The target is an Activator of Hsp90 ATPase homologue 1/2-like C-terminal domain-containing protein from Bacteroidota.

Target sequence: MQPYNWNQFVLRVPVNANTKSIYDAWTTTEGIESWFLRKAVYTSPANRVRSELEPVQPGDKYVWLWHGYDDTFAEKGKIIACNEEDFFQFEFSGGCIVTVNVKSEQGENICELVQDMTPPDEKDKQFFFIECQKGWTFYLTNLKSVLETGYDLRNKNVDIPKVVTA

Starting binder sequence: DKEDEKKEELIDDLVDIMLYAYELYKKGSKAAELLFFAAFQLYKLVETYFKETGNEDFLKKLYEVFDKKFGENGFEEYYNKYFKKSSQ

Structure prediction before any mutation:
């Protein structure tokens, strides 16, 4: 009997959309804003801001802002790796590594997300794990909703706090 | 206790997600079923957390809150009743 693994979680969501659409939803500014972020700013290592349909590249820095929060609540990190097809990897939440793979399995396209944890405080490790997985579960459900139906589940009204977001 | 407040917040968040999914269901949204499924997965995660960390009082509270909100036998029977995704 092994203890629960609080160092990594895996989420898998079938999405009835082609693999390019799923990949672009992660790797372009326009794509990621359609389901995940209010605003994404990607900046190349040469300090040039990527245009909205321009794919991210390894070494890009990001600033991410969410609906329901003002600009002082921002996530910042780097794009670690991507292959322009089905693999996308980035730093997240103070040193966690998130790896996204777009897969085809038995006629279904799957968005798979793996997060390797680096908790901000060892004492809060399990809460941080749960908060991350809670957020990703909601947003991956929204990715499926937006790509399959066009319906966006996110709260976009900053005047209604503490609704279902991350 | 601040740790206890965080644990109560986990339970409250699960209830809020379920209620939101039900509101979407009443409006005929195609996304309701997906959000109910996601809420079920999160419920199992929080249940596992309370079991693995020895939080028996909060585990009992999780079951009690869901029984009160969604009826005896909890979340799974509520999901089956309204979304019919389990085998019959």
């Amino acid at each position: 009997m092994q203890p629960y693994n609080w160092n990594q979680f895996v989420l898998r969501v079938p999405v009835n959309a082609n693999t390019k659409s799923i990949y672009d939803a992660w790797t372009t500014t326009e794509g990621i804003e359609s389901w995940f972020l209010r605003k994404a700013v990607y900046t190349s290592p040469a300090n040039r801001v990527r245009s909205e349909l321009e794919p991210v590249q390894p070494g890009d820095k990001y600033v991410w802002l969410w609906h329901g929060y003002d600009d002082t609540f921002a996530e910042k990190g780097k794009i670690i790796a991507c292959n322009e097809e089905d693999f996308f990897q980035f730093e997240f939440s103070g040193g966690c590594i998130v790896t996204v793979n777009v897969k085809s399995e038995q006629g279904e396209n799957i968005c798979e997300l793996v997060q390797d944890m680096t908790p901000p405080d060892e004492k809060d490790k399990q809460f941080f794990f749960i908060e991350c997985q809670k957020g990703w579960t909601f947003y991956l459900t929204n990715l499926k909703s937006v790509l399959e139906t066009g319906y966006d589940l996110r709260n976009k009204n900053v005047d209604i706090p503490k609704v279902v977001t991350a | 206790d601040k740790e206890d407040e965080k644990k109560e917040e986990l339970i409250d968040d699960l209830v809020d997600i379920m209620l939101y999914a039900y509101e979407l269901y009443k409006k005929g949204s195609k996304a309701a079923e997906l959000l109910f499924f996601a809420a079920f997965q999160l419920y199992k995660l929080v249940e596992t957390y309370f079991k693995e960390t020895g939080n028996e009082d909060f585990l009992k509270k999780l079951y009690e809150v869901f029984d009160k909100k969604f009826g005896e036998n909890g979340f799974e029977e509520y999901y089956n009743k309204y979304f019919k995704k389990s085998s019959q």

Every structure described here, and every gain, loss or tie, is a computational estimate rather than a measurement.

The first design makes the binder changes L24->A/E52->H, which are predicted to be harmless. In helix 1, shortening L24 removes its contact with the target's Y151. In helix 2, H52 keeps the glutamate's contact with target Y4 and adds W6, a natural partner for a ring. Loss and gain may offset each other, and the starting binder remains the incumbent.

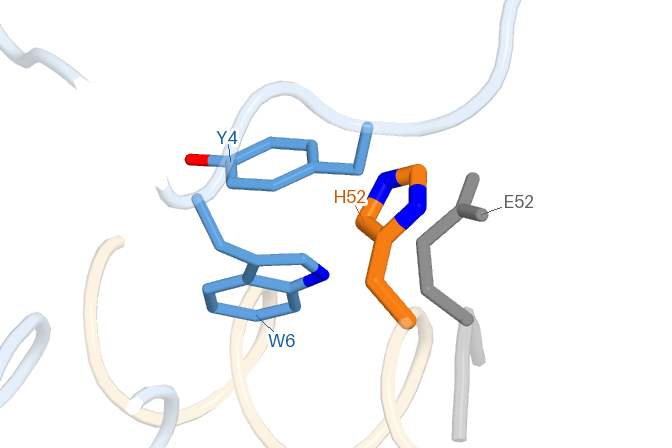
E52->H beside Y4 and W6, with the old side chain gray, the new one orange and target residues blue. These views use one predicted model apiece and draw its polar contacts as dashes; the text follows the consensus of the predictions, so the two can differ.

With L42->R/T53->L, both in helix 2, computed binding holds steady. Arginine keeps the leucine's contact with target K134 and exchanges T137 for I130, its long aliphatic stem perhaps standing in for leucine. T53 only grazes target Q126, and L53 finds no lasting partner. Neither change is kept.

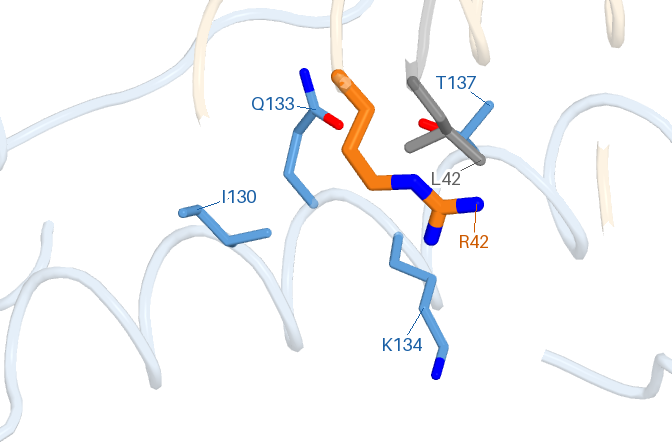
L42->R with target I130, Q133, K134 and T137.

I17->L, in helix 1, is predicted to boost binding. Both isomers merely brush target V164, so the local contact does not explain the gain. Elsewhere, binder A38 settles against target T137 and binder V46 against I130, while L24 leaves target Y151. Leucine suits helices better than isoleucine and may adjust how the binder sits. This design becomes the incumbent.

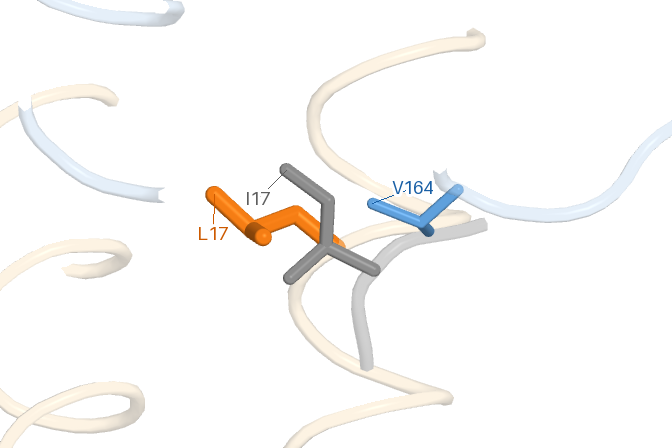
I17->L near target V164.

D1->S/S29->N outperforms the incumbent in silico. Position 1 has no stable target contact before or after. In the loop between helices 1 and 2, however, N29 hydrogen-bonds to target S145, where serine had no steady partner. The longer reach of the amide is the likelier source of the gain, though the changes are not tested apart. Both carry forward.

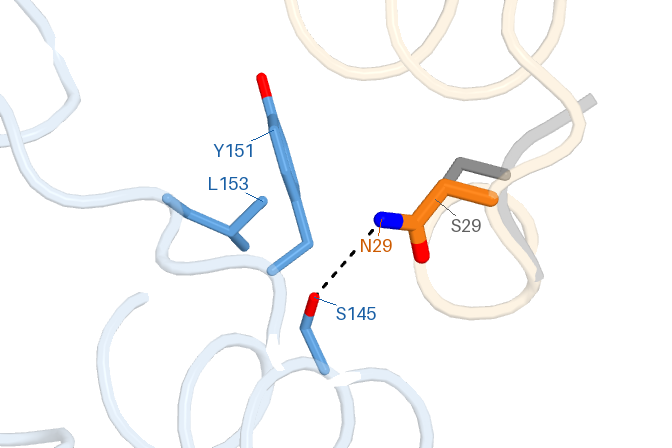
S29->N with target S145, Y151 and L153.

Computed binding goes down sharply with L17->F/A38->V/E52->A. F17 adds target F138 to the existing V164 contact, and V38, in helix 2, trades T137 for F138 and T141. In this incumbent E52 hydrogen-bonds to target W6 and Q126, which alanine cannot do, and the bond from binder N29 to S145 also disappears. Crowding around F138, lost polar contacts or both could be responsible. The design is discarded.

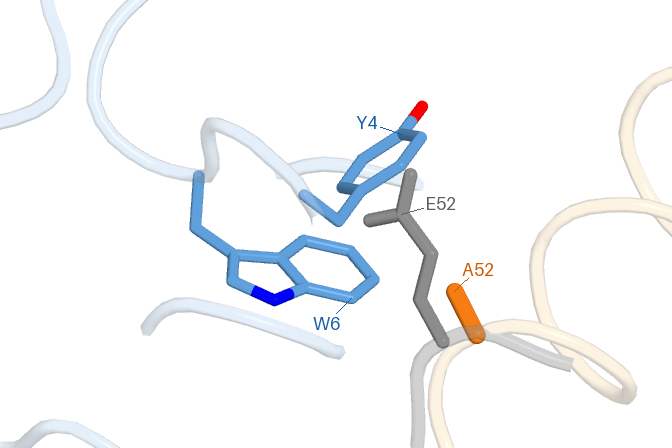
E52->A near target Y4 and W6, with the old binder laid onto the new pose.

L45->N, in helix 2, is predicted to diminish binding. Leucine rests in a largely hydrophobic patch formed by target Y4, W6, F129 and I130. Asparagine gains hydrogen bonds to Y4 and Q133 but loses touch with W6 and F129, and binder E52 stops packing against W6. The new bonds apparently do not repay the lost packing, so the incumbent stands.

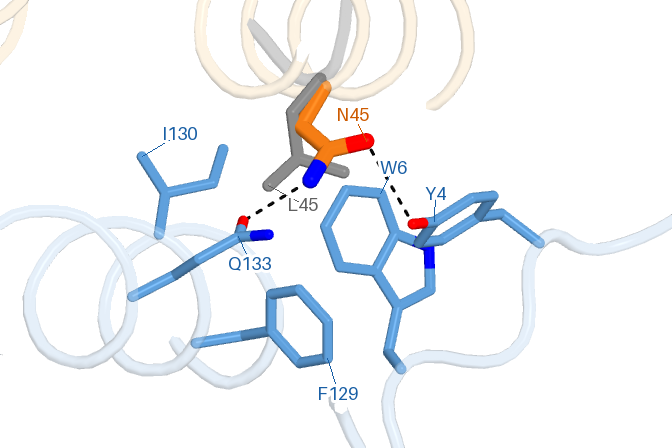
L45->N among target Y4, W6, F129, I130 and Q133.

L10->H/L24->I, both in helix 1, underperforms in silico and is dropped. H10 retains the contacts with target F127 and I130 and adds a hydrogen bond to E131, but it puts a polar ring against hydrophobic side chains. I24 loses the leucine's contact with target L153, and binder E52 loses its bond to Q126. Either change could carry the cost.

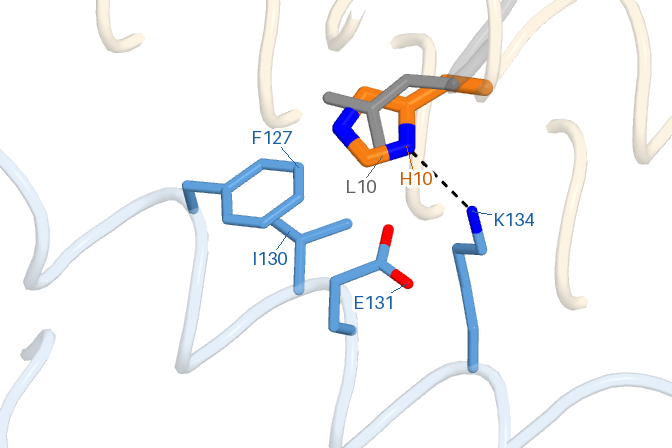
L10->H with target F127, I130, E131 and K134.

The helix 2 pair L35->V/V46->T leaves computed binding about level. The shorter V35 still reaches target T141, while T46, with a hydroxyl in place of a methyl, only skims I130. Binder Y49 picks up target F127 as binder L24 leaves L153. These positions seem to tolerate modest changes, and the incumbent stays.

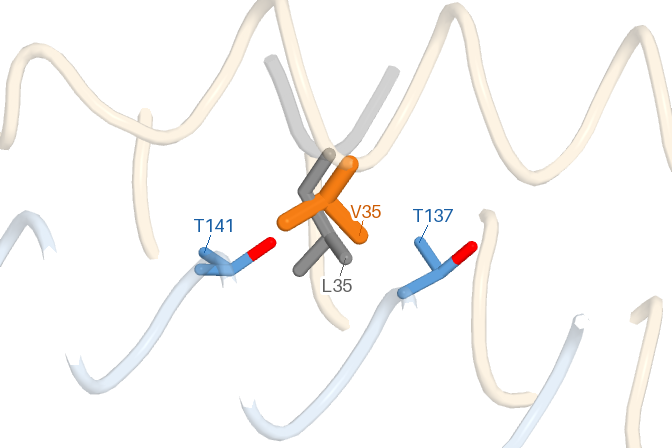
L35->V beside target T137 and T141.

K30->P/A38->N/L45->T is predicted to boost binding greatly. In the loop, K30 hardly reaches target K144 and E148, whereas P30 lies against E148 and T149. Proline may also stiffen the turn, and the neighboring binder residue A31 now meets target T141 and K144. N38 keeps the alanine's contact with T137, and binder D16 gains target P161.

T45 hydrogen-bonds to target Y4 and Q133, as asparagine did, yet preserves the packing on W6, F129 and I130. A compact side chain with both a hydroxyl and a methyl plausibly suits this mixed site. No change can be credited alone, and all three enter the new incumbent.

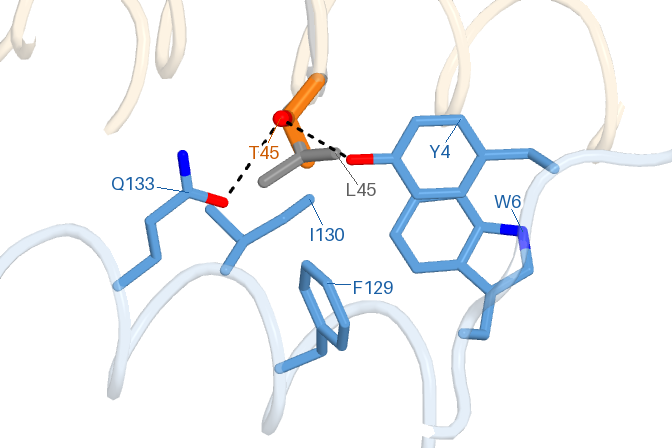
L45->T among target Y4, W6, F129, I130 and Q133.

A39->G/L42->M/T45->S, all in helix 2, is predicted to be harmless. Position 39 stays at the fringe of target T137, and M42 keeps K134 while swapping Q133 for I130. S45 retains the hydrogen bonds and the contacts with W6 and I130, but loses F129. Since serine is tolerated here and asparagine was not, small size and packing on W6 may matter more than reaching F129. The incumbent is unchanged.

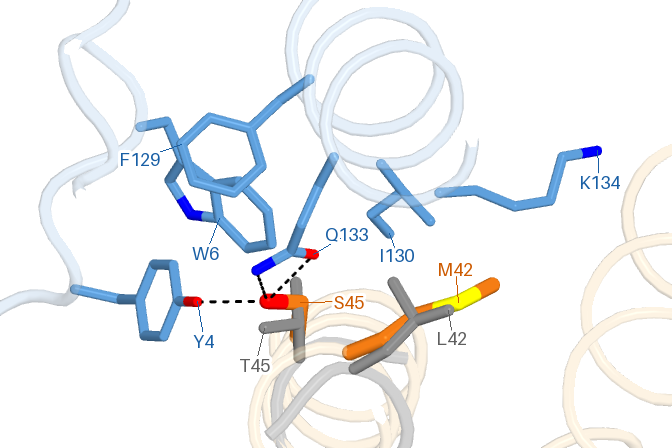
T45->S and L42->M with target Y4, W6, F129, I130, Q133 and K134.

D16->E/L42->I/E52->M is predicted to be harmful. In helix 1, the longer E16 loses the contact with target P161. I42 adds T137 to Q133 and K134, but binder T45 no longer bonds to Q133. M52 still lies against target W6 without the glutamate's hydrogen bonds to W6 and Q126. A thinner polar network is a reasonable explanation, and the changes are set aside.

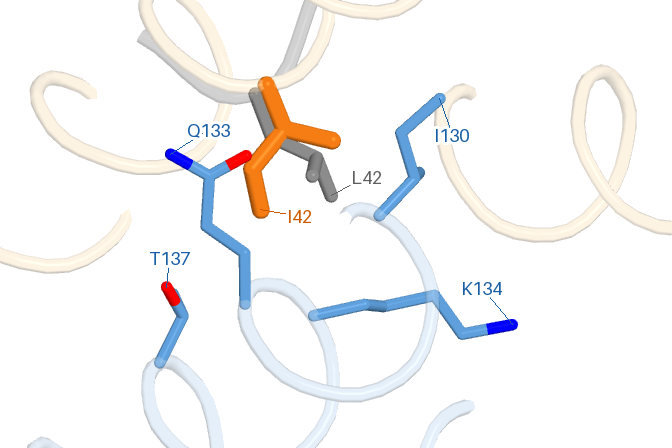
L42->I with target I130, Q133, K134 and T137.

Under Y20->L/L42->R/E52->F, computed binding goes down. Y20, in helix 1, packs against target L153 and I160, while leucine meets F138 instead. R42 keeps Q133 and trades K134 for T137, and F52 makes only glancing contact with W6 and Q126. Arginine at 42 was tolerated in an earlier design, so suspicion falls mainly on positions 20 and 52. None of the changes is retained.

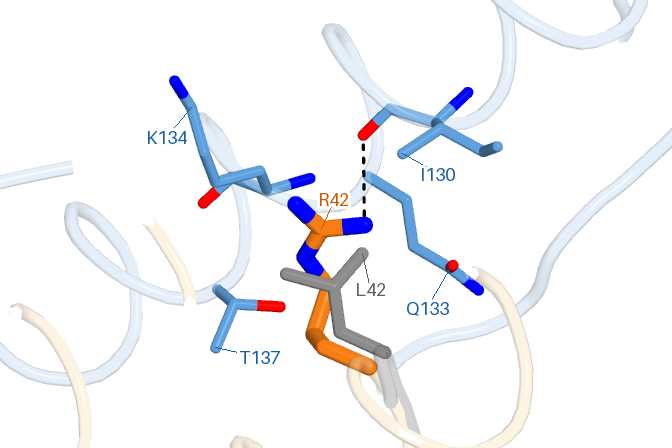
L42->R with target I130, Q133, K134 and T137.

A39->S/E76->M neither outperforms nor underperforms in silico. Serine, like alanine, sits at the edge of target T137, and position 76, in helix 4, has no steady target contact with either residue. The interface is essentially unaltered, and the incumbent remains.

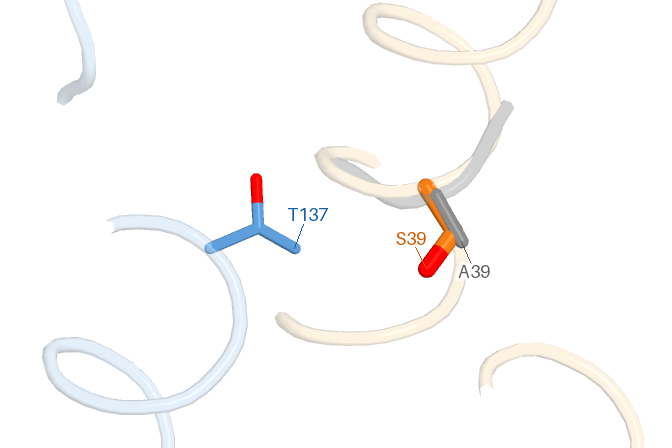
A39->S near target T137.

For E23->Q, in helix 1, computed binding stays about the same. Neither the acid nor the amide holds a target contact, so removing the charge has little to act on. E23 is kept.

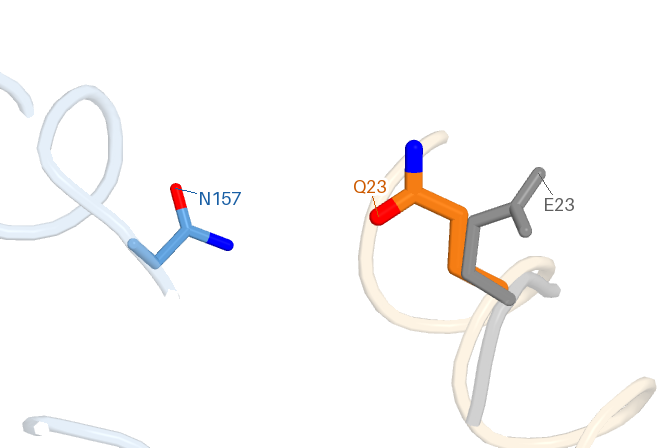
E23->Q with target N157.

L10->I/P30->Y/Y49->L underperforms by a wide margin in silico. I10 still meets target F127 and I130, and L49, in helix 2, touches the same W6, Q126, F127 and I130 as tyrosine, though with a smaller surface. The clearest loss is at the loop, where Y30 gives up E148 and T149 and binder A31 leaves target T141 and K144. This suggests that proline helps seat the loop, although the other changes may contribute. The design is rejected.

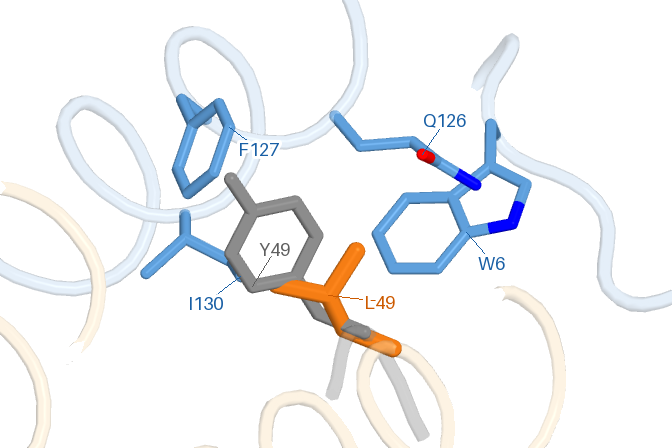
Y49->L with target W6, Q126, F127 and I130.

E77->D, in helix 4, is predicted to be harmless. It preserves the charge at a position with no stable target contact, and the incumbent stays.

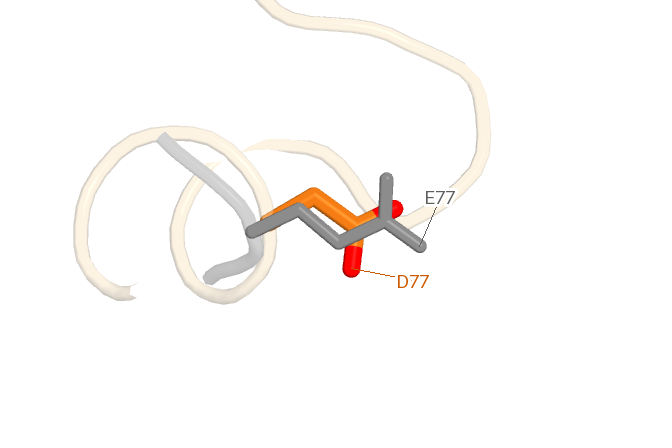
E77->D, with no target residue close enough to be drawn.

The best design overall carries D1->S/I17->L/S29->N/K30->P/A38->N/L45->T. It far outperforms the starting binder in silico, and its interface is predicted with confidence.

Final binder sequence: SKEDEKKEELIDDLVDLMLYAYELYKKGNPAAELLFFNAFQLYKTVETYFKETGNEDFLKKLYEVFDKKFGENGFEEYYNKYFKKSSQ

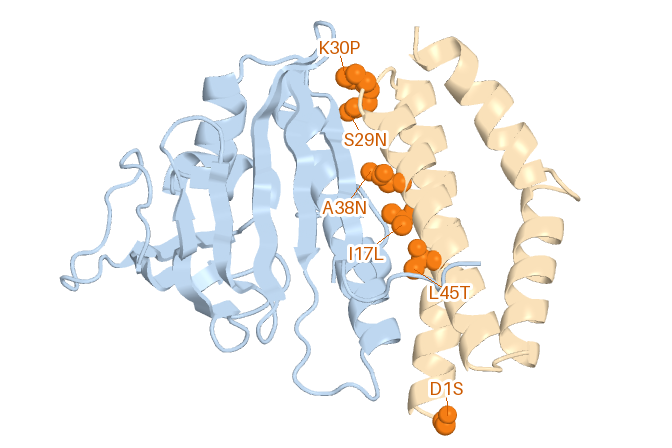
The whole final complex, with the target pale blue, the binder pale orange and side chains that differ from the start as orange spheres.

The predictions favor a binder that engages this target through helix 1, helix 2 and the loop between them. Around target Y4, W6, Q126, F127, F129, I130 and Q133, they favor packing combined with hydrogen bonds: threonine or serine at binder position 45, glutamate at 52, and the nonpolar surfaces of L10 and Y49. Around target S145, E148 and T149, they favor a hydrogen-bonding N29 and a compact P30, followed by a small A31 against T141 and K144. In helix 1, leucine is preferred to isoleucine at 17, while binder D13 forms a salt bridge with target K134, D16 meets P161, and Y20 covers L153 and I160.

Binder positions 35, 39, 42 and 46 appear more forgiving, and the changes tried at 23, 76 and 77 have little computed effect. The clearest thing to avoid is asparagine at 45, which gains hydrogen bonds at the expense of packing. On evidence from combined changes only, the predictions also discourage a bulky ring at 30, added bulk at both 17 and 38, a polar ring at 10, smaller side chains at 20 and 49, and nonpolar residues at 52.